Q: What are the two proteins, and how does the starting design sit?

A: The target is the N terminus of a type I restriction enzyme R protein (HSDR_N) from Cytophagales, and the binder is a 65-residue minibinder. Every structure and outcome here is computed by prediction, with nothing measured in an assay.

Target: MLTKLSLPEVKFQTQVKDSKTFIFDVIRKKYIMLTPEEWVRQHFVHYLIANEYPKSLINVESGLHYNNLQKRSDVIVYDRQGSPFLLIECKASSVMLTQQAVNQALMYNYVLKSKYLAITNGLHHLYYKIDYEKGGSELLKELPPFEMTYDNT

Starting binder: FFELAKMVVEIAQNHPDKMEEILDRFADWLEENPYATDEDDYAFAESMLKELLGDEYESAVAAVQ

Structure prediction before any mutation:
Amino acid sequence: MLTKLSLPEVKFQTQVKDSKTFIFDVIRKKYIMLTPEEWVRQHFVHYLIANEYPKSLINVESGLHYNNLQKRSDVIVYDRQGSPFLLIECKASSVMLTQQAVNQALMYNYVLKSKYLAITNGLHHLYYKIDYEKGGSELLKELPPFEMTYDNT
Amino acid sequence: FFELAKMVVEIAQNHPDKMEEILDRFADWLEENPYATDEDDYAFAESMLKELLGDEYESAVAAVQ
């Protein structure tokens, strides 16, 4: 079942095969089986693009797995210097964003060391700026802009 | 929690042969226990690290403090 999200509406390319719906992923350039989590991820990818995140720097489902089971569907945005800029953890809209969901994302992000972290279930979105030197996170009001711009405000 | 996450990740990075298992087990705990307290998280991390590191546990913790 596809839930209406709090993200901008997107006109997706979809296909139905054997009673299963597939959605076109513009990053991976292929059809992916649509699940509730994939629905959220695909919306968020388009949200990033609409907010001037360069499509070529967005990575979806990179090979960051070290267990005997393929597990993580992460979205990672890199800056133009090739460093991790934003890690996005996508959950199905039925999943509550508990403190432990945030804690799990924080742990993985400590390995990756991205500057920003987002956790989303498509209905609620949490954005953090991470301070690795002092250890801590700052909750942001909105999606951070891609790369630091001169702050005039 | 950030302090606990830092400790667990740094210990895992110092033990690359066990890094994946350390991180996966802690991540699974957090996912499976959405309402656990910070004290519960610390207790799990301690028990898990003792199991995985055995005799190296005490030195591993000391190295990241």

The binder's first two helices lie against the target helix running through Gln100, Asn103, Gln104, Met107, Tyr108, Tyr110 and Val111. Binder Phe2 also reaches target Ile130 and Gly135, while binder Asn33 and Asp41 hydrogen-bond to Gln100. Throughout, residues numbered up to 65 are the binder's, and higher numbers are the target's.

Q: Round one makes two swaps, A5M and M19E. How do they fare?

A: They come out ahead in the prediction and become the current lead. In helix 1, Ala5 touches only Met107, whereas the longer, nonpolar Met5 spans Leu106, Met107 and Tyr110. Glu19 gives up a faint contact with Val111, and a few contacts elsewhere fade. Wider hydrophobic coverage plausibly helps, though neither swap is isolated.

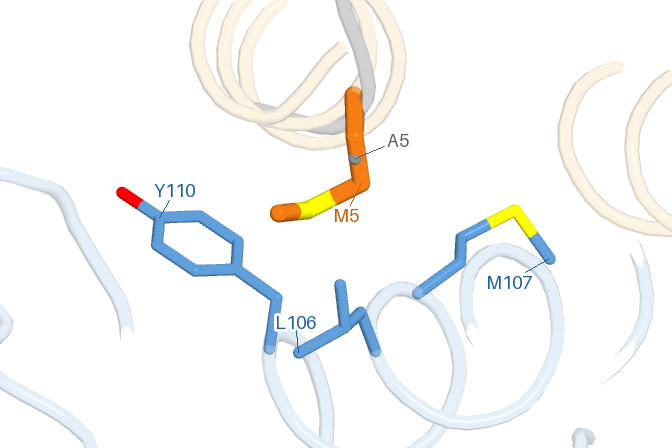
A5M beside target Leu106, Met107 and Tyr110, with the old side chain gray, the new one orange and target residues blue. Each close-up shows one of several predicted models, with close polar atoms joined by dashes; the text follows the consensus of the predictions, so the two can differ.

Q: What about M5E?

A: It ranks lower, so Met5 stays. Glu5 hydrogen-bonds to Asn103 but loses Leu106 and Tyr110, and Phe2 shifts off Tyr110 and Gly135. A charge probably suits this greasy patch poorly.

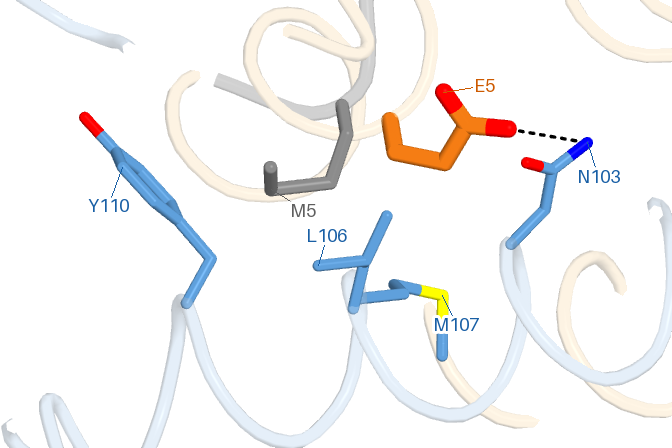
M5E with target Asn103, Leu106, Met107 and Tyr110.

Q: And L30V with A36Y?

A: The calculation strongly disfavors the pair, and it is dropped. In the lead, Leu30 of helix 2 rests against Asn103 and Gln104, and loop residue Ala36 grazes Gln100. The variant has no reliable predicted placement, so contacts cannot show whether the shorter valine or the bulkier tyrosine is responsible.

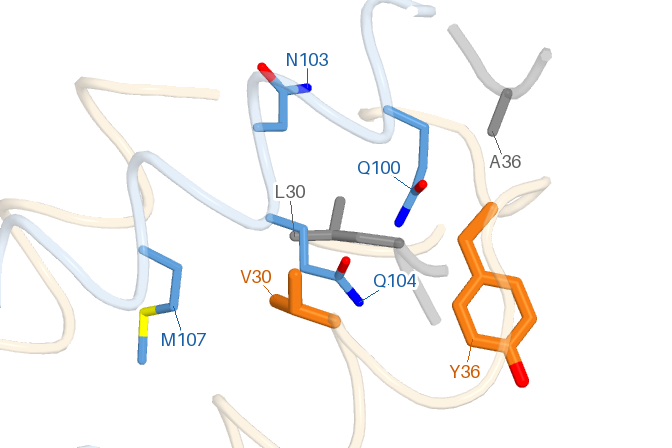
L30V and A36Y with target Gln100, Asn103, Gln104 and Met107.

Q: What does E10D do?

A: It ranks about level, and Glu10 stays. The shorter aspartate loses helix 1's hydrogen bond to Tyr110, suggesting that this bond adds little.

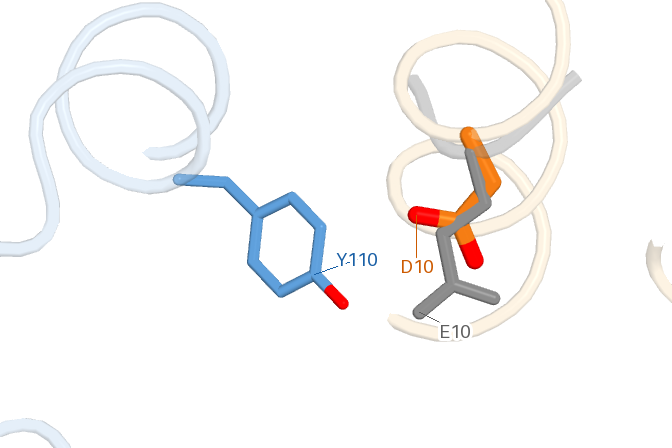
E10D with target Tyr110.

Q: How does A27T fare?

A: It comes out behind and is dropped. Thr27, in helix 2, keeps the backbone hydrogen bond with Gln104 but trades contact with Tyr108 for Met107. A branched side chain may fit this spot poorly.

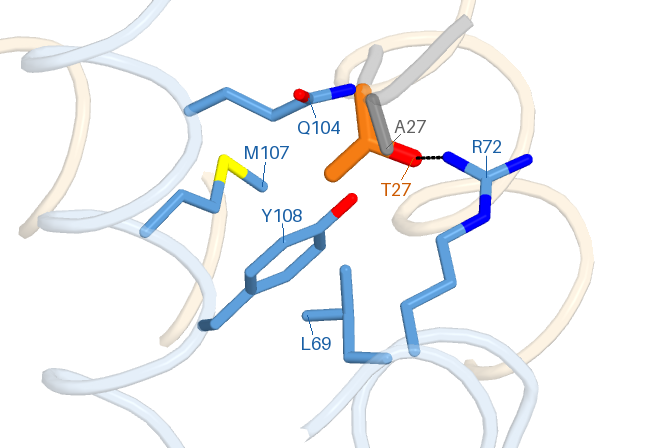
A27T with target Leu69, Arg72, Gln104, Met107 and Tyr108.

Q: And Y35N?

A: The prediction is essentially unchanged, so Tyr35 stays. Neither side chain holds a lasting target contact from this loop in the current lead.

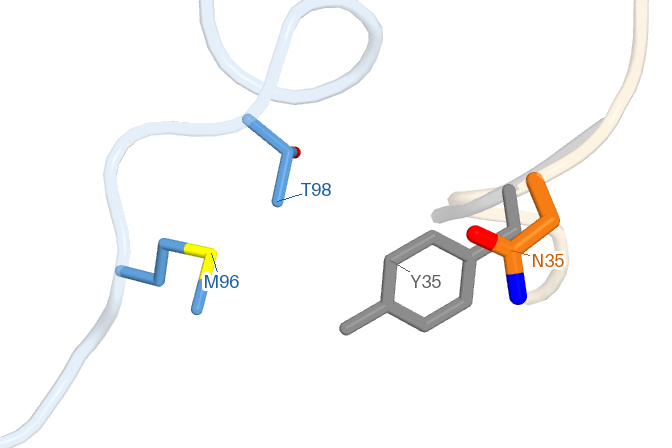
Y35N with target Met96 and Thr98.

Q: What happens with A27V?

A: It is expected to be a weaker binder, so Ala27 remains. Valine keeps Tyr108 and adds Met107 but loses the Gln104 hydrogen bond. Threonine and valine lose different contacts, yet both branch close to the backbone, which may crowd the site or strain the helix.

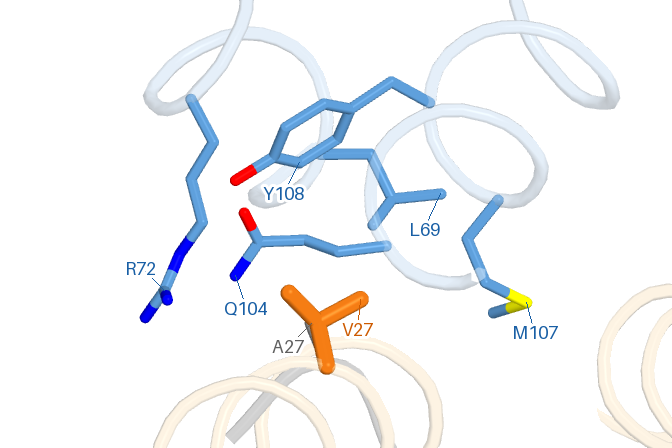
A27V with target Leu69, Arg72, Gln104, Met107 and Tyr108.

Q: What about K6P?

A: It ranks lower and is set aside. Pro6 touches Tyr110 as Lys6 does, but Phe2 loses Tyr110 and Gly135. Proline lacks the backbone NH a helix needs, so it probably distorts helix 1.

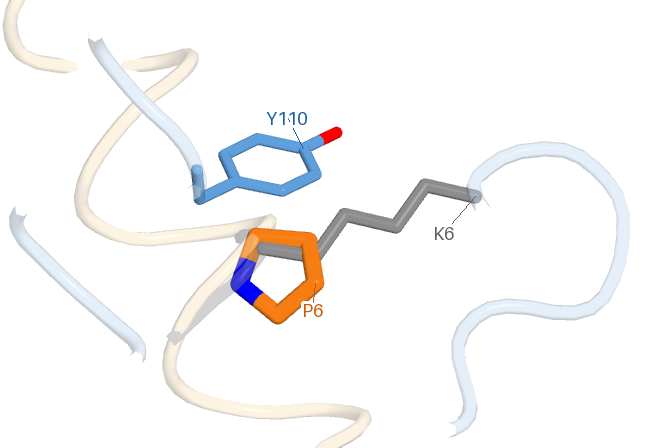
K6P with target Tyr110.

Q: How does F2W do?

A: It comes out far ahead in the prediction and becomes the current lead. Trp2 keeps phenylalanine's contacts with Tyr110, Ile130, Gly135 and Gly136 and adds Tyr132. The larger ring likely fills more of the space between the target's helix and strands, where glycines let it lie close to the backbone.

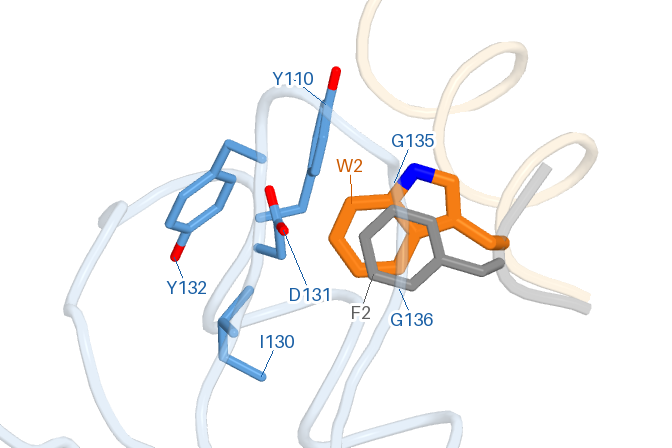
F2W with target Tyr110, Ile130, Asp131, Tyr132, Gly135 and Gly136.

Q: And F1H with D24E?

A: They rank far lower, and both are dropped. Phe1, at the chain's tip, leans on Asn103, which His1 only brushes, and Met5 slips off Leu106 and Tyr110. Position 24, in helix 2, makes only faint contacts either way. Disturbed packing around helix 1 may be the cause, but the swaps are not separated here.

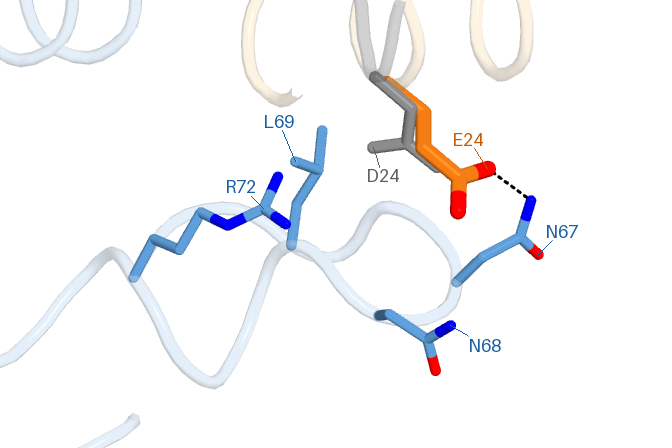
D24E with target Asn67, Asn68, Leu69 and Arg72.

Q: What about Y35Q with D41Q?

A: The pair falls far behind and is not kept. Position 35 makes only glancing contacts before and after. In helix 3, Asp41 hydrogen-bonds to Gln100, but the longer Gln41 bonds to Asn103 instead. Asn33 also loses its bond to Gln100, while Ala36 gains one. This rearrangement may be costly, though neither swap is isolated.

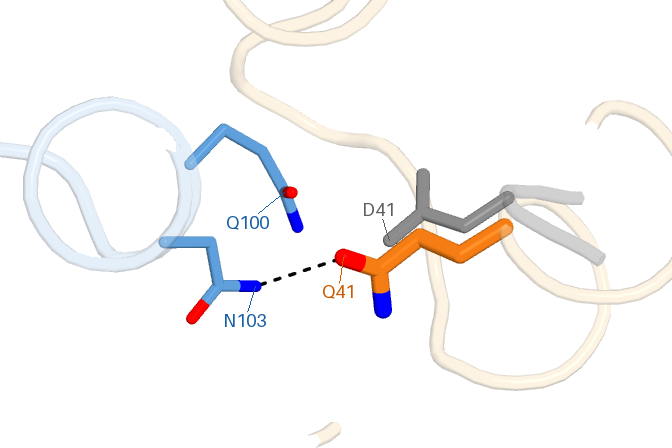
D41Q with target Gln100 and Asn103.

Q: How does K6F fare?

A: It is expected to be a much weaker binder, so Lys6 stays. Phe6 still touches Tyr110, but Trp2 loses Tyr132. A rigid ring one helical turn away may nudge the tryptophan out of place.

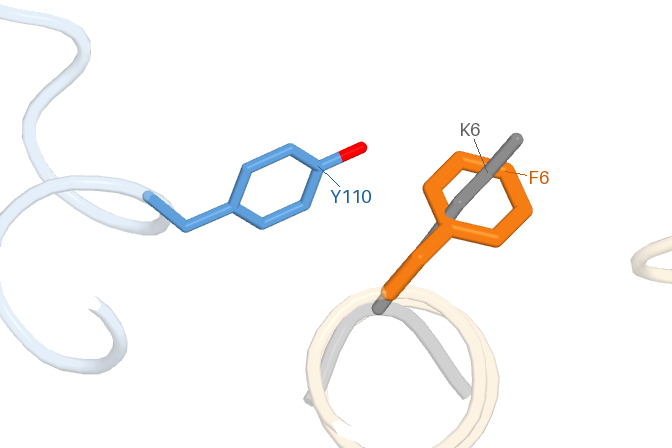
K6F with target Tyr110.

Q: And E39A with D41N?

A: The calculation favors them, and both enter the current lead. Position 39 stays clear of the target, and Asn41 keeps the hydrogen bond to Gln100, so the contacts do not explain the gain. Removing two negative charges from the acidic helix 3 might help.

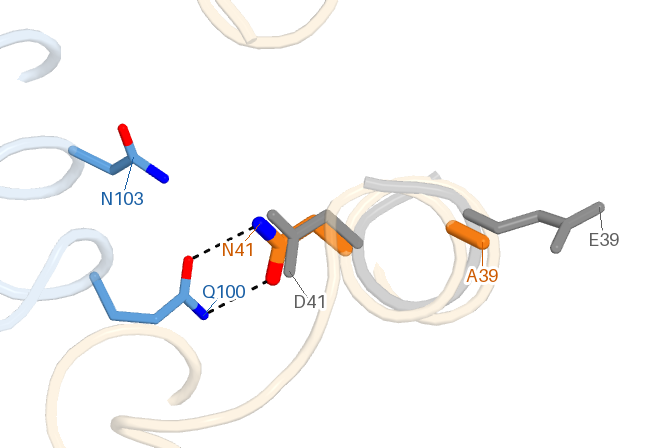
D41N and E39A with target Gln100 and Asn103.

Q: What do W2L and D17Y do?

A: They rank lower and are discarded. Leu2 merely grazes Leu106, giving up all of tryptophan's contacts, while loop position 17 stays off the target. Losing the ring is the likelier cause, though the swaps come together.

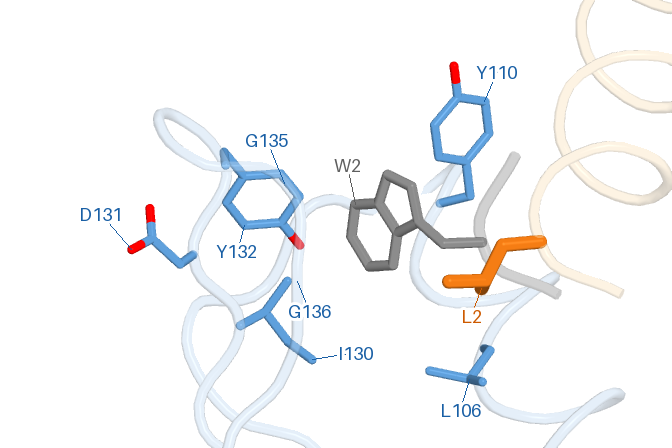
W2L with target Leu106, Tyr110, Ile130, Asp131, Tyr132, Gly135 and Gly136.

Q: What about V9I with D24N?

A: They roughly tie with the lead, which stands. Ile9, in helix 1, covers Tyr110 and Val111 as valine does. Asn24 trades a salt bridge with Lys71 for a hydrogen bond to Gln70's backbone. Leu23 and Ala27 gain Met107 while Glu10 loses its hydrogen bond, so changes may offset.

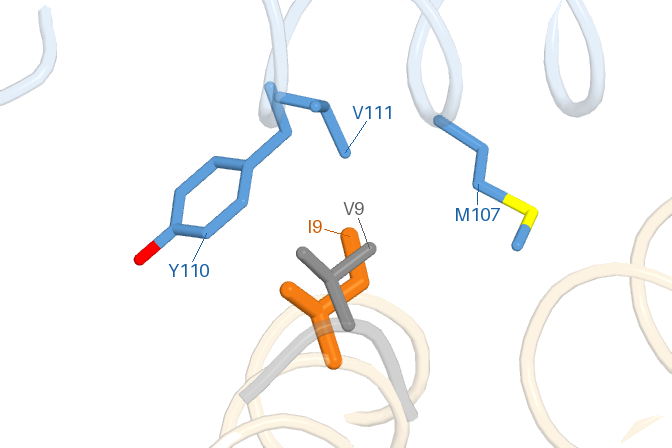
V9I with target Met107, Tyr110 and Val111.

Q: And D24E alone?

A: It makes no clear difference, and Asp24 stays. Glu24 loses the Lys71 salt bridge and only skims Asn68 and Gln70, so that bridge seems dispensable. This also casts suspicion on F1H in the earlier pair, although the lead has since changed.

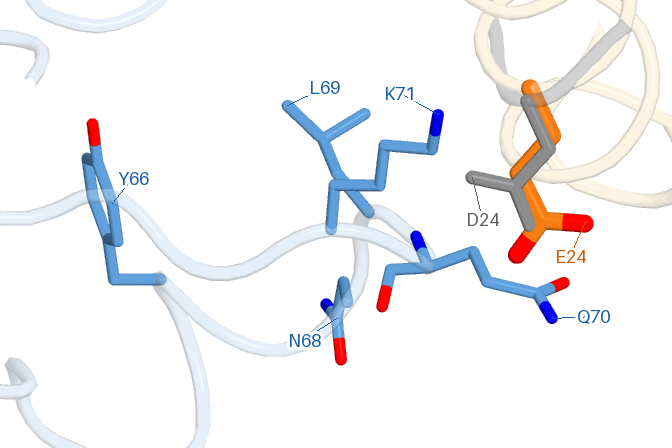
D24E with target Tyr66, Asn68, Leu69, Gln70 and Lys71.

Q: How do L23M and N33S fare?

A: They rank about the same and are not adopted. In helix 2, Met23 settles against Tyr66 and Met107 where leucine makes only light contact, but Val9 loses Val111. Ser33 keeps the loop's hydrogen bond to Gln100, plausibly because it runs through backbone.

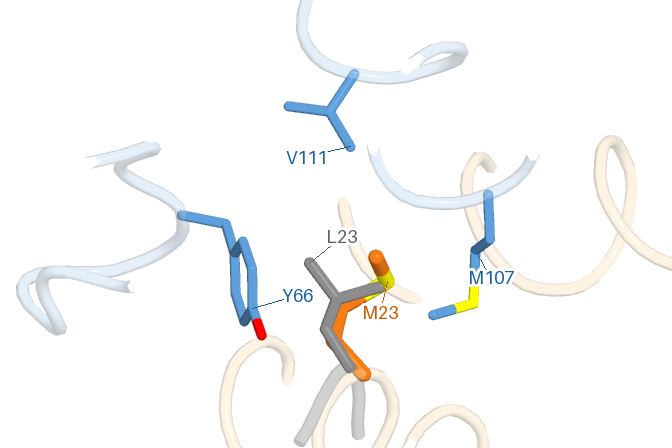
L23M with target Tyr66, Met107 and Val111.

Q: What about Y35T?

A: The ranking hardly moves, and Tyr35 remains. Tyrosine touches Thr98 in this lead and threonine does not, suggesting that the contact matters little.

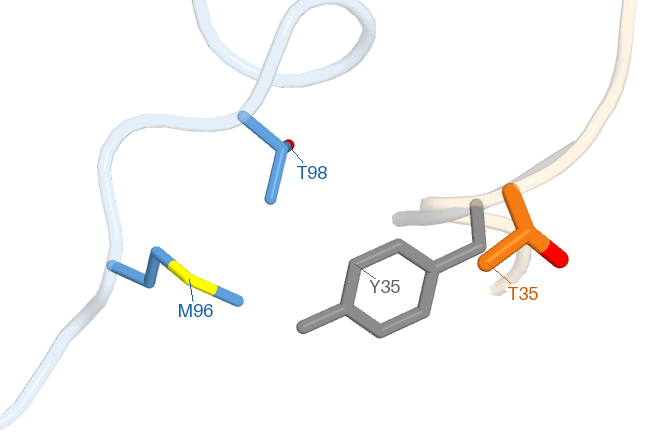
Y35T with target Met96 and Thr98.

Q: And P16L with E19K?

A: The prediction is again about even, so the lead holds. Neither loop position 16 nor helix 2 position 19 engages the target before or after, which may be why even a charge reversal is tolerated.

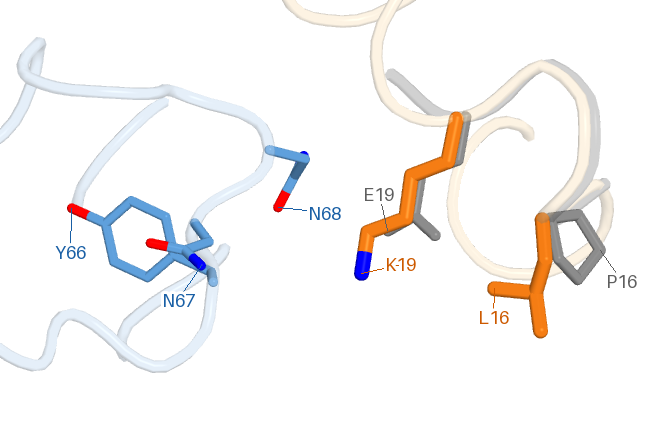
E19K and P16L with target Tyr66, Asn67 and Asn68.

Q: Which design is best overall?

A: The one carrying F2W, A5M, M19E, E39A and D41N. It ranks far above the start, and its interface is predicted with confidence.

Final binder: FWELMKMVVEIAQNHPDKEEEILDRFADWLEENPYATDADNYAFAESMLKELLGDEYESAVAAVQ

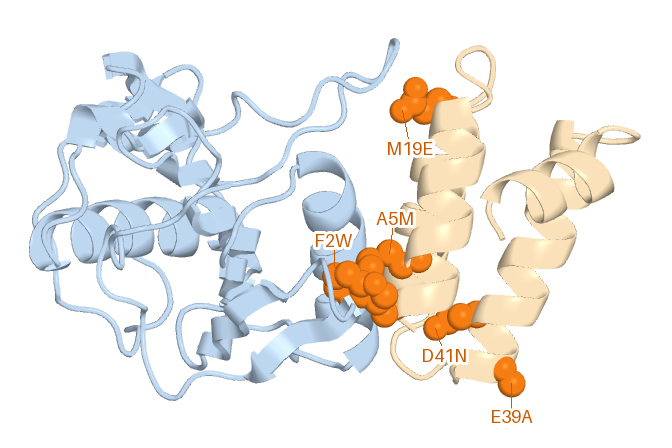
The final complex, with the target pale blue, the binder pale orange and side chains that differ from the start as orange spheres.

Q: What does this target want from a binder?

A: The predictions favor a large aromatic, tryptophan, at binder position 2, against target Tyr110, Ile130, Tyr132, Gly135 and Gly136. They also favor a long nonpolar side chain at 5, covering Leu106, Met107 and Tyr110. Lysine is preferred at 6 and a small alanine at 27, with Val9 and Phe26 completing the hydrophobic face. Phe1 and Leu30 look worth keeping, as does a short polar residue at 41 bonding to Gln100, though that evidence comes from paired swaps.

Positions 10, 16, 19, 24 and 35 appear tolerant of the changes tried. The predictions argue against a smaller side chain at 2, a negative charge at 5, proline or phenylalanine at 6, and threonine or valine at 27.